The surface covered by this antibody Fv consisted of several β-strands and their adjoining loops, where acidic side chains and lysines lay beside valine and leucine. It belonged to a YabP/YqfC family sporulation protein from Brevibacillus. All structures and binding outcomes here were predicted by computer, and none was measured.

Target sequence: MSNKHELIMVNRNKVQVSGVKDIVSLDDTSITLETTNGFLEVSGEKLKVTNLNLETGEVSIIGEVVEIKYLT

Starting Fv: VH: QVQLQQWGAGLLKPSETLSLTCAVYGGSLSGNFWSWIRQPPGKGLEWIGEILQSRVTYYNPSLKSRVTISVDTSKNQFSLKLSSVTAADTAVYYCARTPSDTLDGPFLNWGQGTLVTVSS VL: DVVMTQSPLSLPVTPGEPASISCRSSQSLLSIDGKNYLDWYLQKPGQSPQLLIYLASNRFSGVPDRFSGSGSGTDFTLKISRVEAEDVGVYYCMQNLRLPYTFGQGTKVEIK

Modelled complex:
């Protein structure tokens, strides 16, 4: 498992996250990820995970992003 | 170009498990959400849920406790299981495709439909 | 869940005349990106549904220009400018802004 955590957002409608340990909650207005650098909340509308590989720790999200927030 | 072919048992008794399969031709499972939608005879449409090749699933809350959608990547297929069926589950069941690289999200391709009847 | 309400539920038409179908949602379908996530499908007799209109007003590839969609927020309309015999079937609106995706009850268009 990689310890490196990166977050890349393109046009507020595509988000790629690395260093992901688990998906804590999954909803069309909010996705919460446990990462190597804390709990990350992505909030908005029409949010969906489009790719998930927990062995590499990678998650891709599509949707209309309003807020990206570390909860811890 | 993408074509969906579906099959499964059409007659069930109450409490049995509905099991349907959809094969994907002319395309890959990746890059798409794969949905199941049902239509009771003479009535409207109800979205059941969807799955990605990565096995991320989204289910209609009304059915979530009884529904499992799965993929078989080696066969380019996905499937629906609905447990503990009753007469209310009698419907034509459709599989459908939505590209996952867009927010637009309409169902672009549909299977031919499978009538599932739950007897008394 | 977003409730989708269509009217009328039955629409007998004379070929060559216009038809209009209303769809109302219990919540706004206008997203923060400025788009309305409302689709229209036609299910011809004995067939699977087929996409007609997406994002409220965009005709899908191969759909004749006699079909048009309009509306915003909670009120949407599908119009057929001149109904042809091949247009019979059940028309459904569907919202795809919120999970679960939900359909209207359907409007059965038939030749009288």
């Amino acid at each position: 498992m990689s310890n490196k955590h990166e977050l890349i957002m393109v046009n507020r409608n595509k988000v790629q996250v690395s260093g992901v340990k688990d998906i804590v909650s999954l909803d069309d207005t909010s996705i919460t990820l446990e990462t190597t650098n804390g709990f990350l909340e992505v909030s908005g509308e029409k949010l969906k995970v489009t790719n998930l590989n927990l062995e590499t720790g990678e998650v891709s999200i599509i949707g209309e992003v309003v807020e990206i927030k570390y909860l811890t | 170009q993408v074509q969906l072919q579906q099959w499964g048992a059409g007659l069930l008794k109450p409490s049995e498990t509905l099991s349907l399969t959809c094969a994907v031709y002319g395309g890959s499972l990746s890059g798409n959400f794969w949905s199941w939608i049902r239509q009771p005879p003479g009535k409207g449409l109800e979205w059941i849920g969807e799955i990605l090749q990565s096995r991320v699933t989204y289910y209609n809350p009304s059915l979530k406790s009884r529904v499992t959608i799965s993929v078989d990547t080696s066969k380019n297929q996905f499937s629906l299981k609905l447990s503990s069926v009753t007469a209310a589950d009698t419907a034509v069941y459709y599989c459908a495709r939505t590209p996952s690289d867009t927010l637009d999200g309409p169902f672009l391709n549909w299977g031919q439909g499978t009538l599932v009847t739950v007897s008394s | 869940d977003v409730v989708m309400t269509q009217s009328p539920l039955s629409l007998p038409v004379t070929p060559g005349e216009p038809a209009s179908i209303s769809c109302r949602s219990s919540q706004s379908l206008l997203s923060i990106d400025g788009k309305n996530y409302l689709d229209w499908y036609l299910q011809k007799p004995g067939q699977s549904p087929q996409l007609l209109i997406y994002l409220a007003s965009n005709r899908f590839s191969g759909v004749p220009d006699r079909f048009s969609g309009s509306g915003s927020g909670t009120d949407f309309t599908l119009k057929i400018s001149r109904v042809e015999a091949e247009d019979v079937g059940v028309y459904y609106c569907m919202q795809n802004l919120r999970l679960p995706y939900t359909f209207g009850q359907g409007t059965k268009v038939e030749i009288k």

The prefixes H: and L: mark the binder's heavy and light chains, and unprefixed residues belong to the target. Numbering is sequential along each chain. Each step was made on the baseline, the best design up to that point.

## Step 1: H:Leu103 and L:Ile32

H:Leu103 was changed to Asp, and L:Ile32 to Arg. The leucine had touched Ile62 and Gly63, the isoleucine Glu45 and Glu64, and their backbones had hydrogen-bonded to Lys46 and Glu45, respectively. Predicted binding was improved, and both changes entered the baseline. H:Asp103 made no lasting contact, while L:Arg32 retained Glu45 and reached Val66. A positive charge may have suited the nearby glutamates, although neither change was isolated.

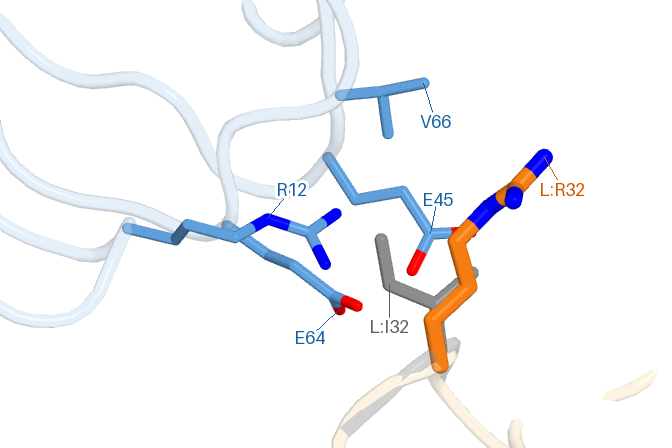
L:Ile32 (gray) to Arg (orange), with target residues Arg12, Glu45, Glu64 and Val66 in blue. Here and below, any dashes link polar atoms that lie close in one sampled model; a bond that most other predictions lack is treated as absent in the text.

## Step 2: H:Leu52

H:Leu52, which rested against Thr50, was changed to Phe. This was predicted to be deleterious and was dropped. The ring touched Val49 as well, but H:Tyr58 lost contact with Lys48, and L:Arg32 lost its packing. The extra bulk probably disturbed the wider fit.

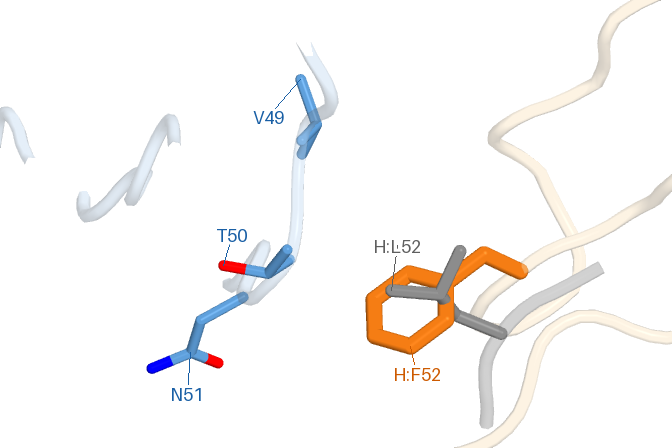
H:Leu52 to Phe, beside Val49, Thr50 and Asn51.

## Step 3: H:Phe33 and L:Arg32

This step combined H:Phe33 to Trp with L:Arg32 to His. The phenylalanine had lain against Lys48, the arginine against Glu45 and Val66. Predicted binding was greatly reduced, so the baseline stood. H:Trp33 still met Lys48 and L:His32 hydrogen-bonded to Glu45 and Glu64, while L:Arg98 lost its packing against Asp28. These contacts did not explain so large a decline.

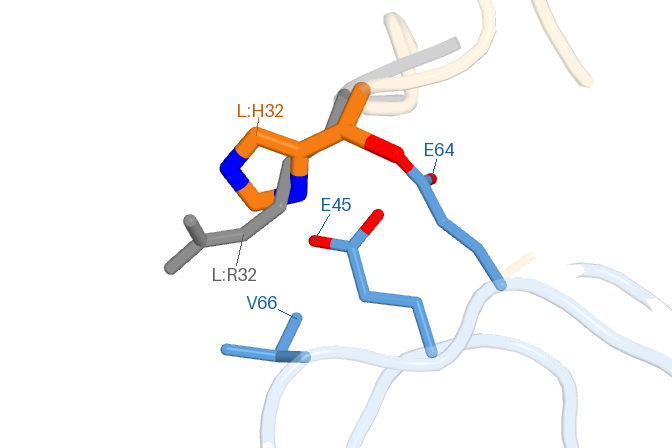
L:Arg32 to His, with Glu45, Glu64 and Val66.

## Step 4: H:Ser54 and L:Arg98

H:Ser54, which only grazed Thr50, Asn51 and Leu52, was changed to Asp. L:Arg98, which touched Thr29 and formed a salt bridge with Asp28, was changed to Tyr. The pair was predicted to be strongly deleterious and was discarded. The Fv could not be placed reliably, leaving removal of the salt bridge as only one possible cause.

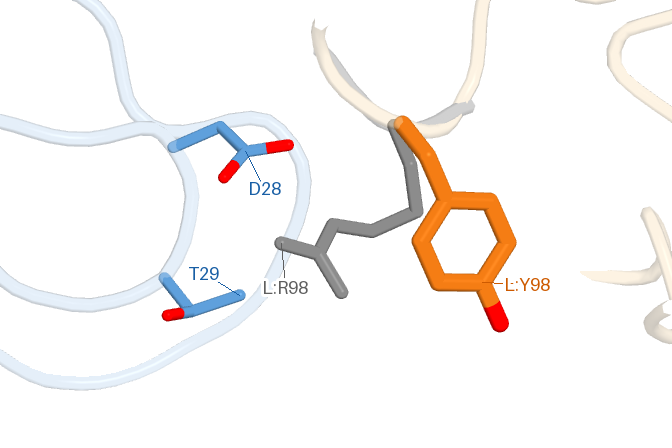
L:Arg98 to Tyr, overlaid on the earlier pose near Asp28 and Thr29.

## Step 5: H:Tyr58 and L:Asn96

The changes were H:Tyr58 to Arg and L:Asn96 to Ser. The tyrosine had contacted Leu26 and Lys48 and hydrogen-bonded to the Val49 backbone, while the asparagine had hydrogen-bonded to Lys46. The variant was predicted to bind far more weakly and was set aside. No dependable complex emerged, perhaps because contacts around both lysines were disturbed together.

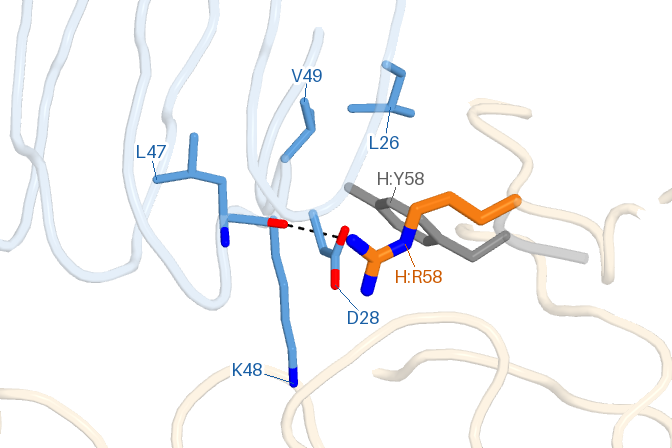
H:Tyr58 to Arg, near Leu26, Lys48 and Val49.

## Step 6: H:Val56 and L:Asp33

H:Val56, lying against Val49 and Leu52, was changed to Ile, and L:Asp33, next to the similarly charged Glu64, to Glu. Together they were predicted to be beneficial and were carried forward. H:Ile56 also reached Thr50, and hydrogen bonds appeared from H:Ser54 to the Thr50 backbone and from L:Tyr37 to Glu64, although some other contacts lapsed. L:Glu33 remained beside Glu64. Fuller hydrophobic packing may have helped, but either change could have been responsible.

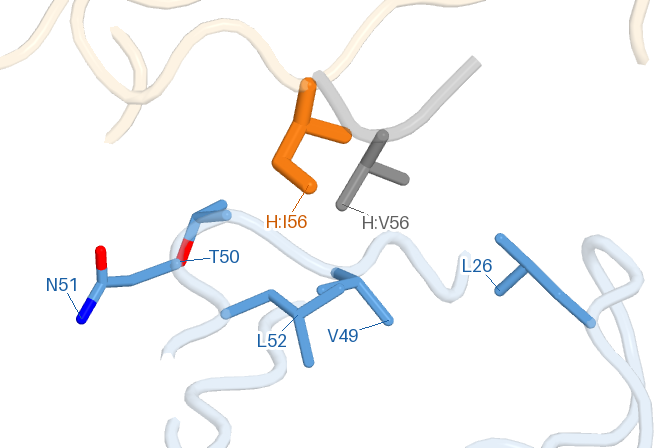
H:Val56 to Ile, with Val49, Thr50 and Leu52.

## Step 7: H:Leu52 and H:Tyr58

H:Leu52 to Pro was paired with H:Tyr58 to Phe. The leucine had touched Thr50, and the tyrosine had touched Lys48 and hydrogen-bonded to the Val49 backbone. Predicted binding was reduced, and neither change was kept. Proline only brushed Val49, while phenylalanine met Leu26 and Lys48 without the hydrogen bond. The missing hydroxyl or proline's constraint on the loop could have accounted for the decline.

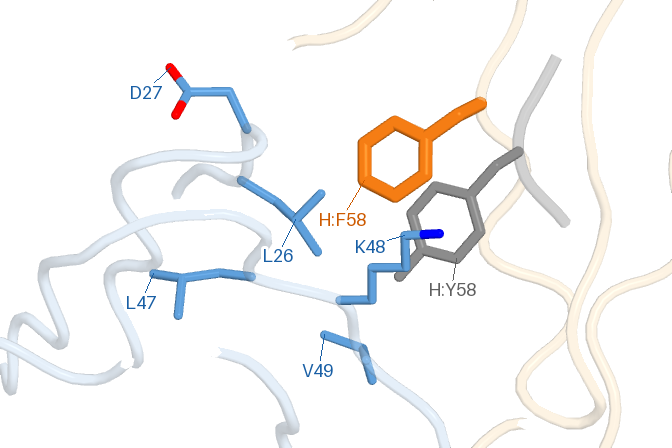
H:Tyr58 to Phe, beside Leu26, Lys48 and Val49.

## Step 8: L:Leu99

L:Leu99 was changed to Ser. Its side chain had touched Lys48, and its backbone had hydrogen-bonded to Asp28. Predicted binding was essentially unchanged, and the baseline kept leucine. Serine preserved the backbone bond, suggesting that this side chain mattered little. Meanwhile, L:Arg98 switched its salt bridge from Asp28 to Glu45.

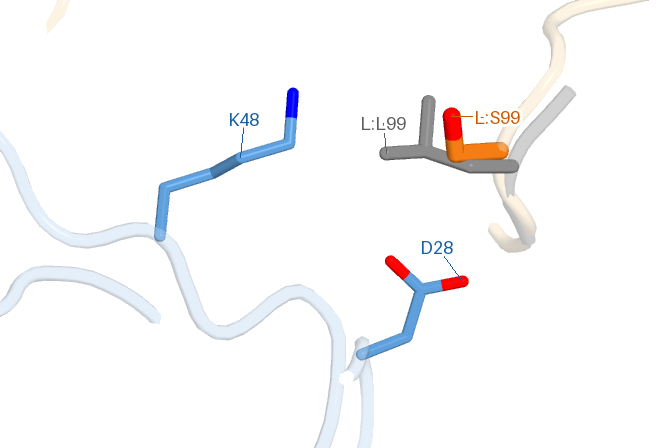
L:Leu99 to Ser, with Asp28 and Lys48.

## Step 9: L:Tyr37 and L:Arg98

L:Tyr37, which touched Lys46 and hydrogen-bonded to Glu64, was changed to Pro, and L:Arg98, the salt-bridge partner of Asp28, to Leu. Predicted binding was sharply reduced, and the pair was rejected. The Fv shifted on the target, with L:Pro37 making no persistent contact and L:Leu98 lying against Lys46. Removing polar partners from both acidic residues probably contributed.

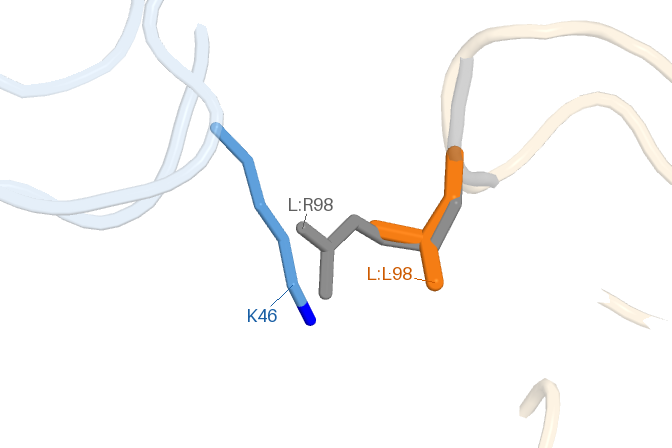
L:Arg98 to Leu near Lys46, with the earlier binder overlaid on the new pose.

## Step 10: H:Glu50 and H:Ser54

This step joined H:Glu50 to Tyr with H:Ser54 to Leu. The glutamate had formed a salt bridge with Lys48, and the serine had hydrogen-bonded to the Thr50 backbone. The variant was predicted to bind much more weakly and was dropped. Its position on the target was uncertain. Depriving Lys48 of its countercharge was a plausible cause, though inseparable from the other change.

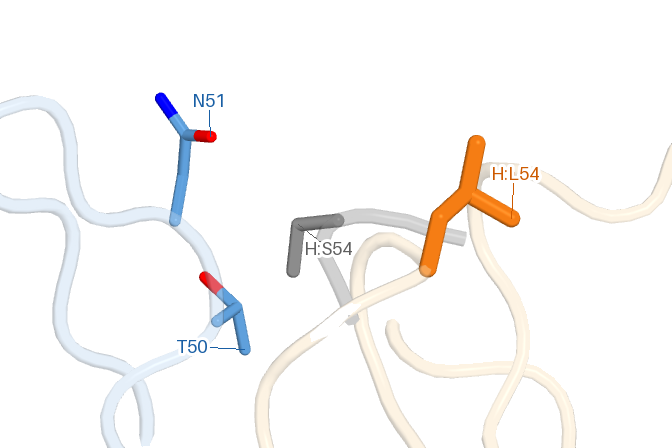
H:Ser54 to Leu, overlaid on the earlier pose beside Thr50 and Asn51.

## Step 11: H:Leu52 and H:Ser54

H:Leu52 was changed to Asn, and H:Ser54 to Phe. Both had contacted Thr50, the first by packing and the second by a hydrogen bond. The combination was predicted to be neutral and was not adopted. H:Asn52 hydrogen-bonded to the Val49 backbone, and H:Phe54 lay across Thr50, Asn51 and Leu52 without the serine's bond. Gains and losses may have cancelled.

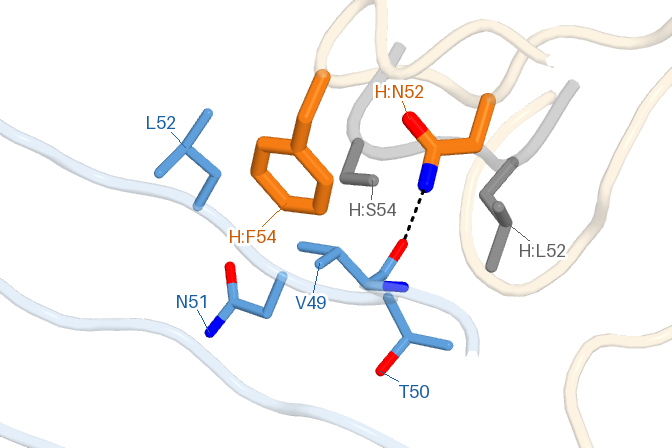
H:Leu52 to Asn and H:Ser54 to Phe, with Val49, Thr50, Asn51 and Leu52.

## Step 12: H:Leu52

H:Leu52, still resting against Thr50, was changed to Asn alone. This design was predicted to bind more tightly and became the baseline. H:Asn52 again bonded to the Val49 backbone, H:Gln53 took over the bond to the Thr50 backbone, and H:Ser54 bonded to Asn51. The strand's available backbone groups apparently suited a small amide better than leucine or phenylalanine. By comparison, H:Phe54 had probably offset this benefit in step 11.

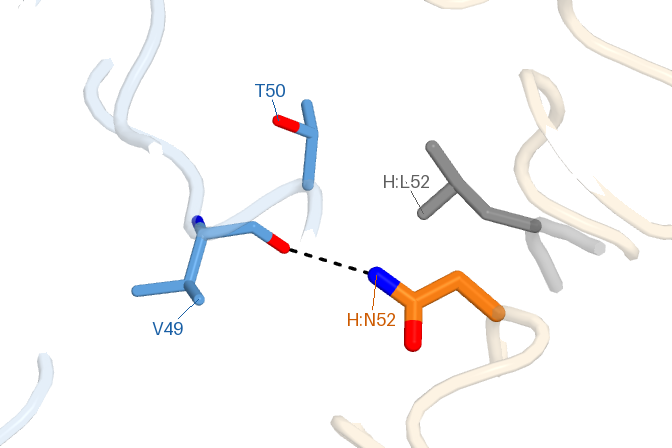
H:Leu52 to Asn, beside Val49 and Thr50.

## Step 13: L:Arg32 and L:Glu33

L:Arg32, which touched Val66, was changed to Val, and L:Glu33, which touched Glu64, to Gly. Their backbones had hydrogen-bonded to Glu45 and Glu64, respectively. Predicted binding was about the same, so the baseline stood. Both bonds survived, and valine still reached Val66. This loop seemed to rely more on its backbone than on its charges, unless the changes compensated for each other.

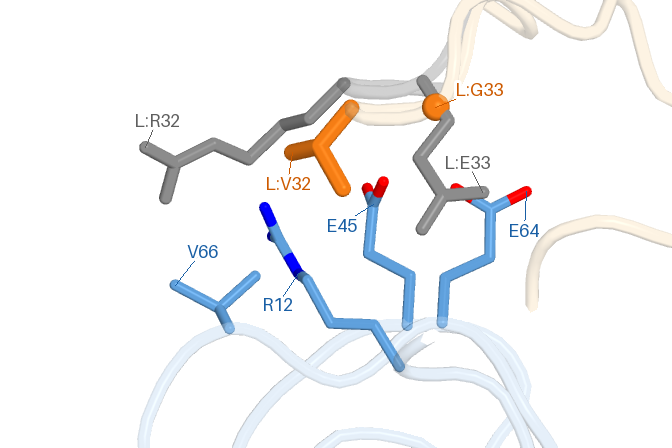
L:Arg32 to Val and L:Glu33 to Gly, with Arg12, Glu45, Glu64 and Val66.

## Step 14: H:Ser54 and L:Tyr101

The changes were H:Ser54 to Arg and L:Tyr101 to Phe. The serine had hydrogen-bonded to Asn51 and the Leu52 backbone, and the tyrosine to Lys48. They were predicted to be deleterious and were not kept. H:Arg54 held only Asn51, L:Phe101 scarcely reached Lys48, and H:Asn52 and H:Gln53 lost their bonds to the strand. New packing elsewhere apparently could not replace these hydrogen bonds.

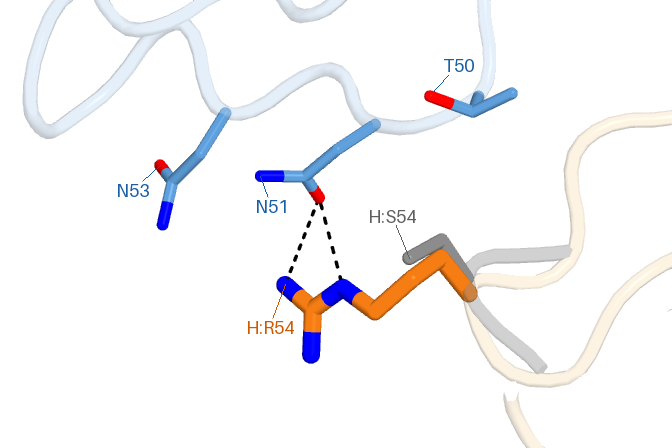
H:Ser54 to Arg near Thr50, Asn51 and Asn53, with the earlier binder overlaid on the new pose.

## Step 15: H:Ser100 and L:Arg32

H:Ser100, in marginal contact with Thr50 and Ile62, was changed to Arg, and L:Arg32, which contacted Glu45 and Val66, to Phe. Predicted binding was greatly reduced, and both were discarded. Yet H:Arg100 hydrogen-bonded to the Thr50 backbone, and L:Phe32 kept the earlier contacts while adding a backbone bond to Glu64. The contacts left the loss unexplained.

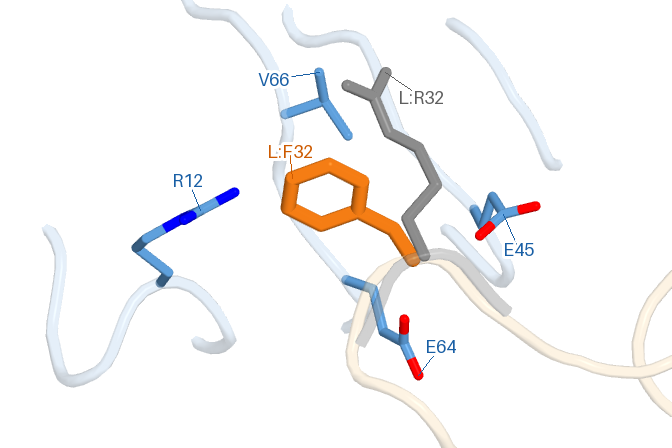
L:Arg32 to Phe, with Arg12, Glu45, Glu64 and Val66.

## What the predictions favored

The best design came from step 12 and was predicted to bind far more tightly than the starting Fv. It carried H:Leu52 to Asn, H:Val56 to Ile, H:Leu103 to Asp, L:Ile32 to Arg and L:Asp33 to Glu.

Final Fv: VH: QVQLQQWGAGLLKPSETLSLTCAVYGGSLSGNFWSWIRQPPGKGLEWIGEINQSRITYYNPSLKSRVTISVDTSKNQFSLKLSSVTAADTAVYYCARTPSDTDDGPFLNWGQGTLVTVSS VL: DVVMTQSPLSLPVTPGEPASISCRSSQSLLSREGKNYLDWYLQKPGQSPQLLIYLASNRFSGVPDRFSGSGSGTDFTLKISRVEAEDVGVYYCMQNLRLPYTFGQGTKVEIK

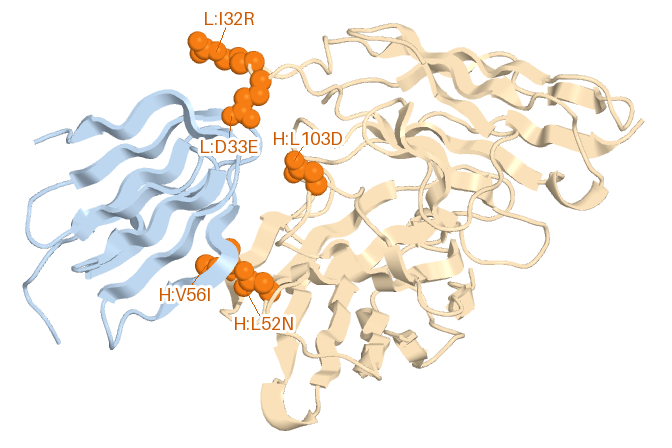
The final complex, with the target pale blue, the binder pale orange and the changed side chains as orange spheres.

The predictions favored hydrogen bonding along the target strand from Val49 to Leu52, using small polar side chains at H:Asn52 and H:Ser54, flanked by aliphatic H:Ile56 and the ring and hydroxyl of H:Tyr58. Only the asparagine's benefit was isolated.

They also favored keeping polar partners for the target's charges: H:Glu50 and L:Tyr101 for Lys48, L:Asn96 for Lys46, L:Tyr37 for Glu64, and L:Arg98 for Asp28. L:Arg32, L:Glu33 and L:Leu99 bonded through their backbones and tolerated smaller side chains.

The clearest single change to avoid was phenylalanine at H:52. On the less certain evidence of paired changes, the predictions also disfavored removing those polar partners, bulky or charged residues at H:54, aromatic rings at L:32, enlargement of H:Phe33 or H:Ser100, and proline at H:52 or L:37.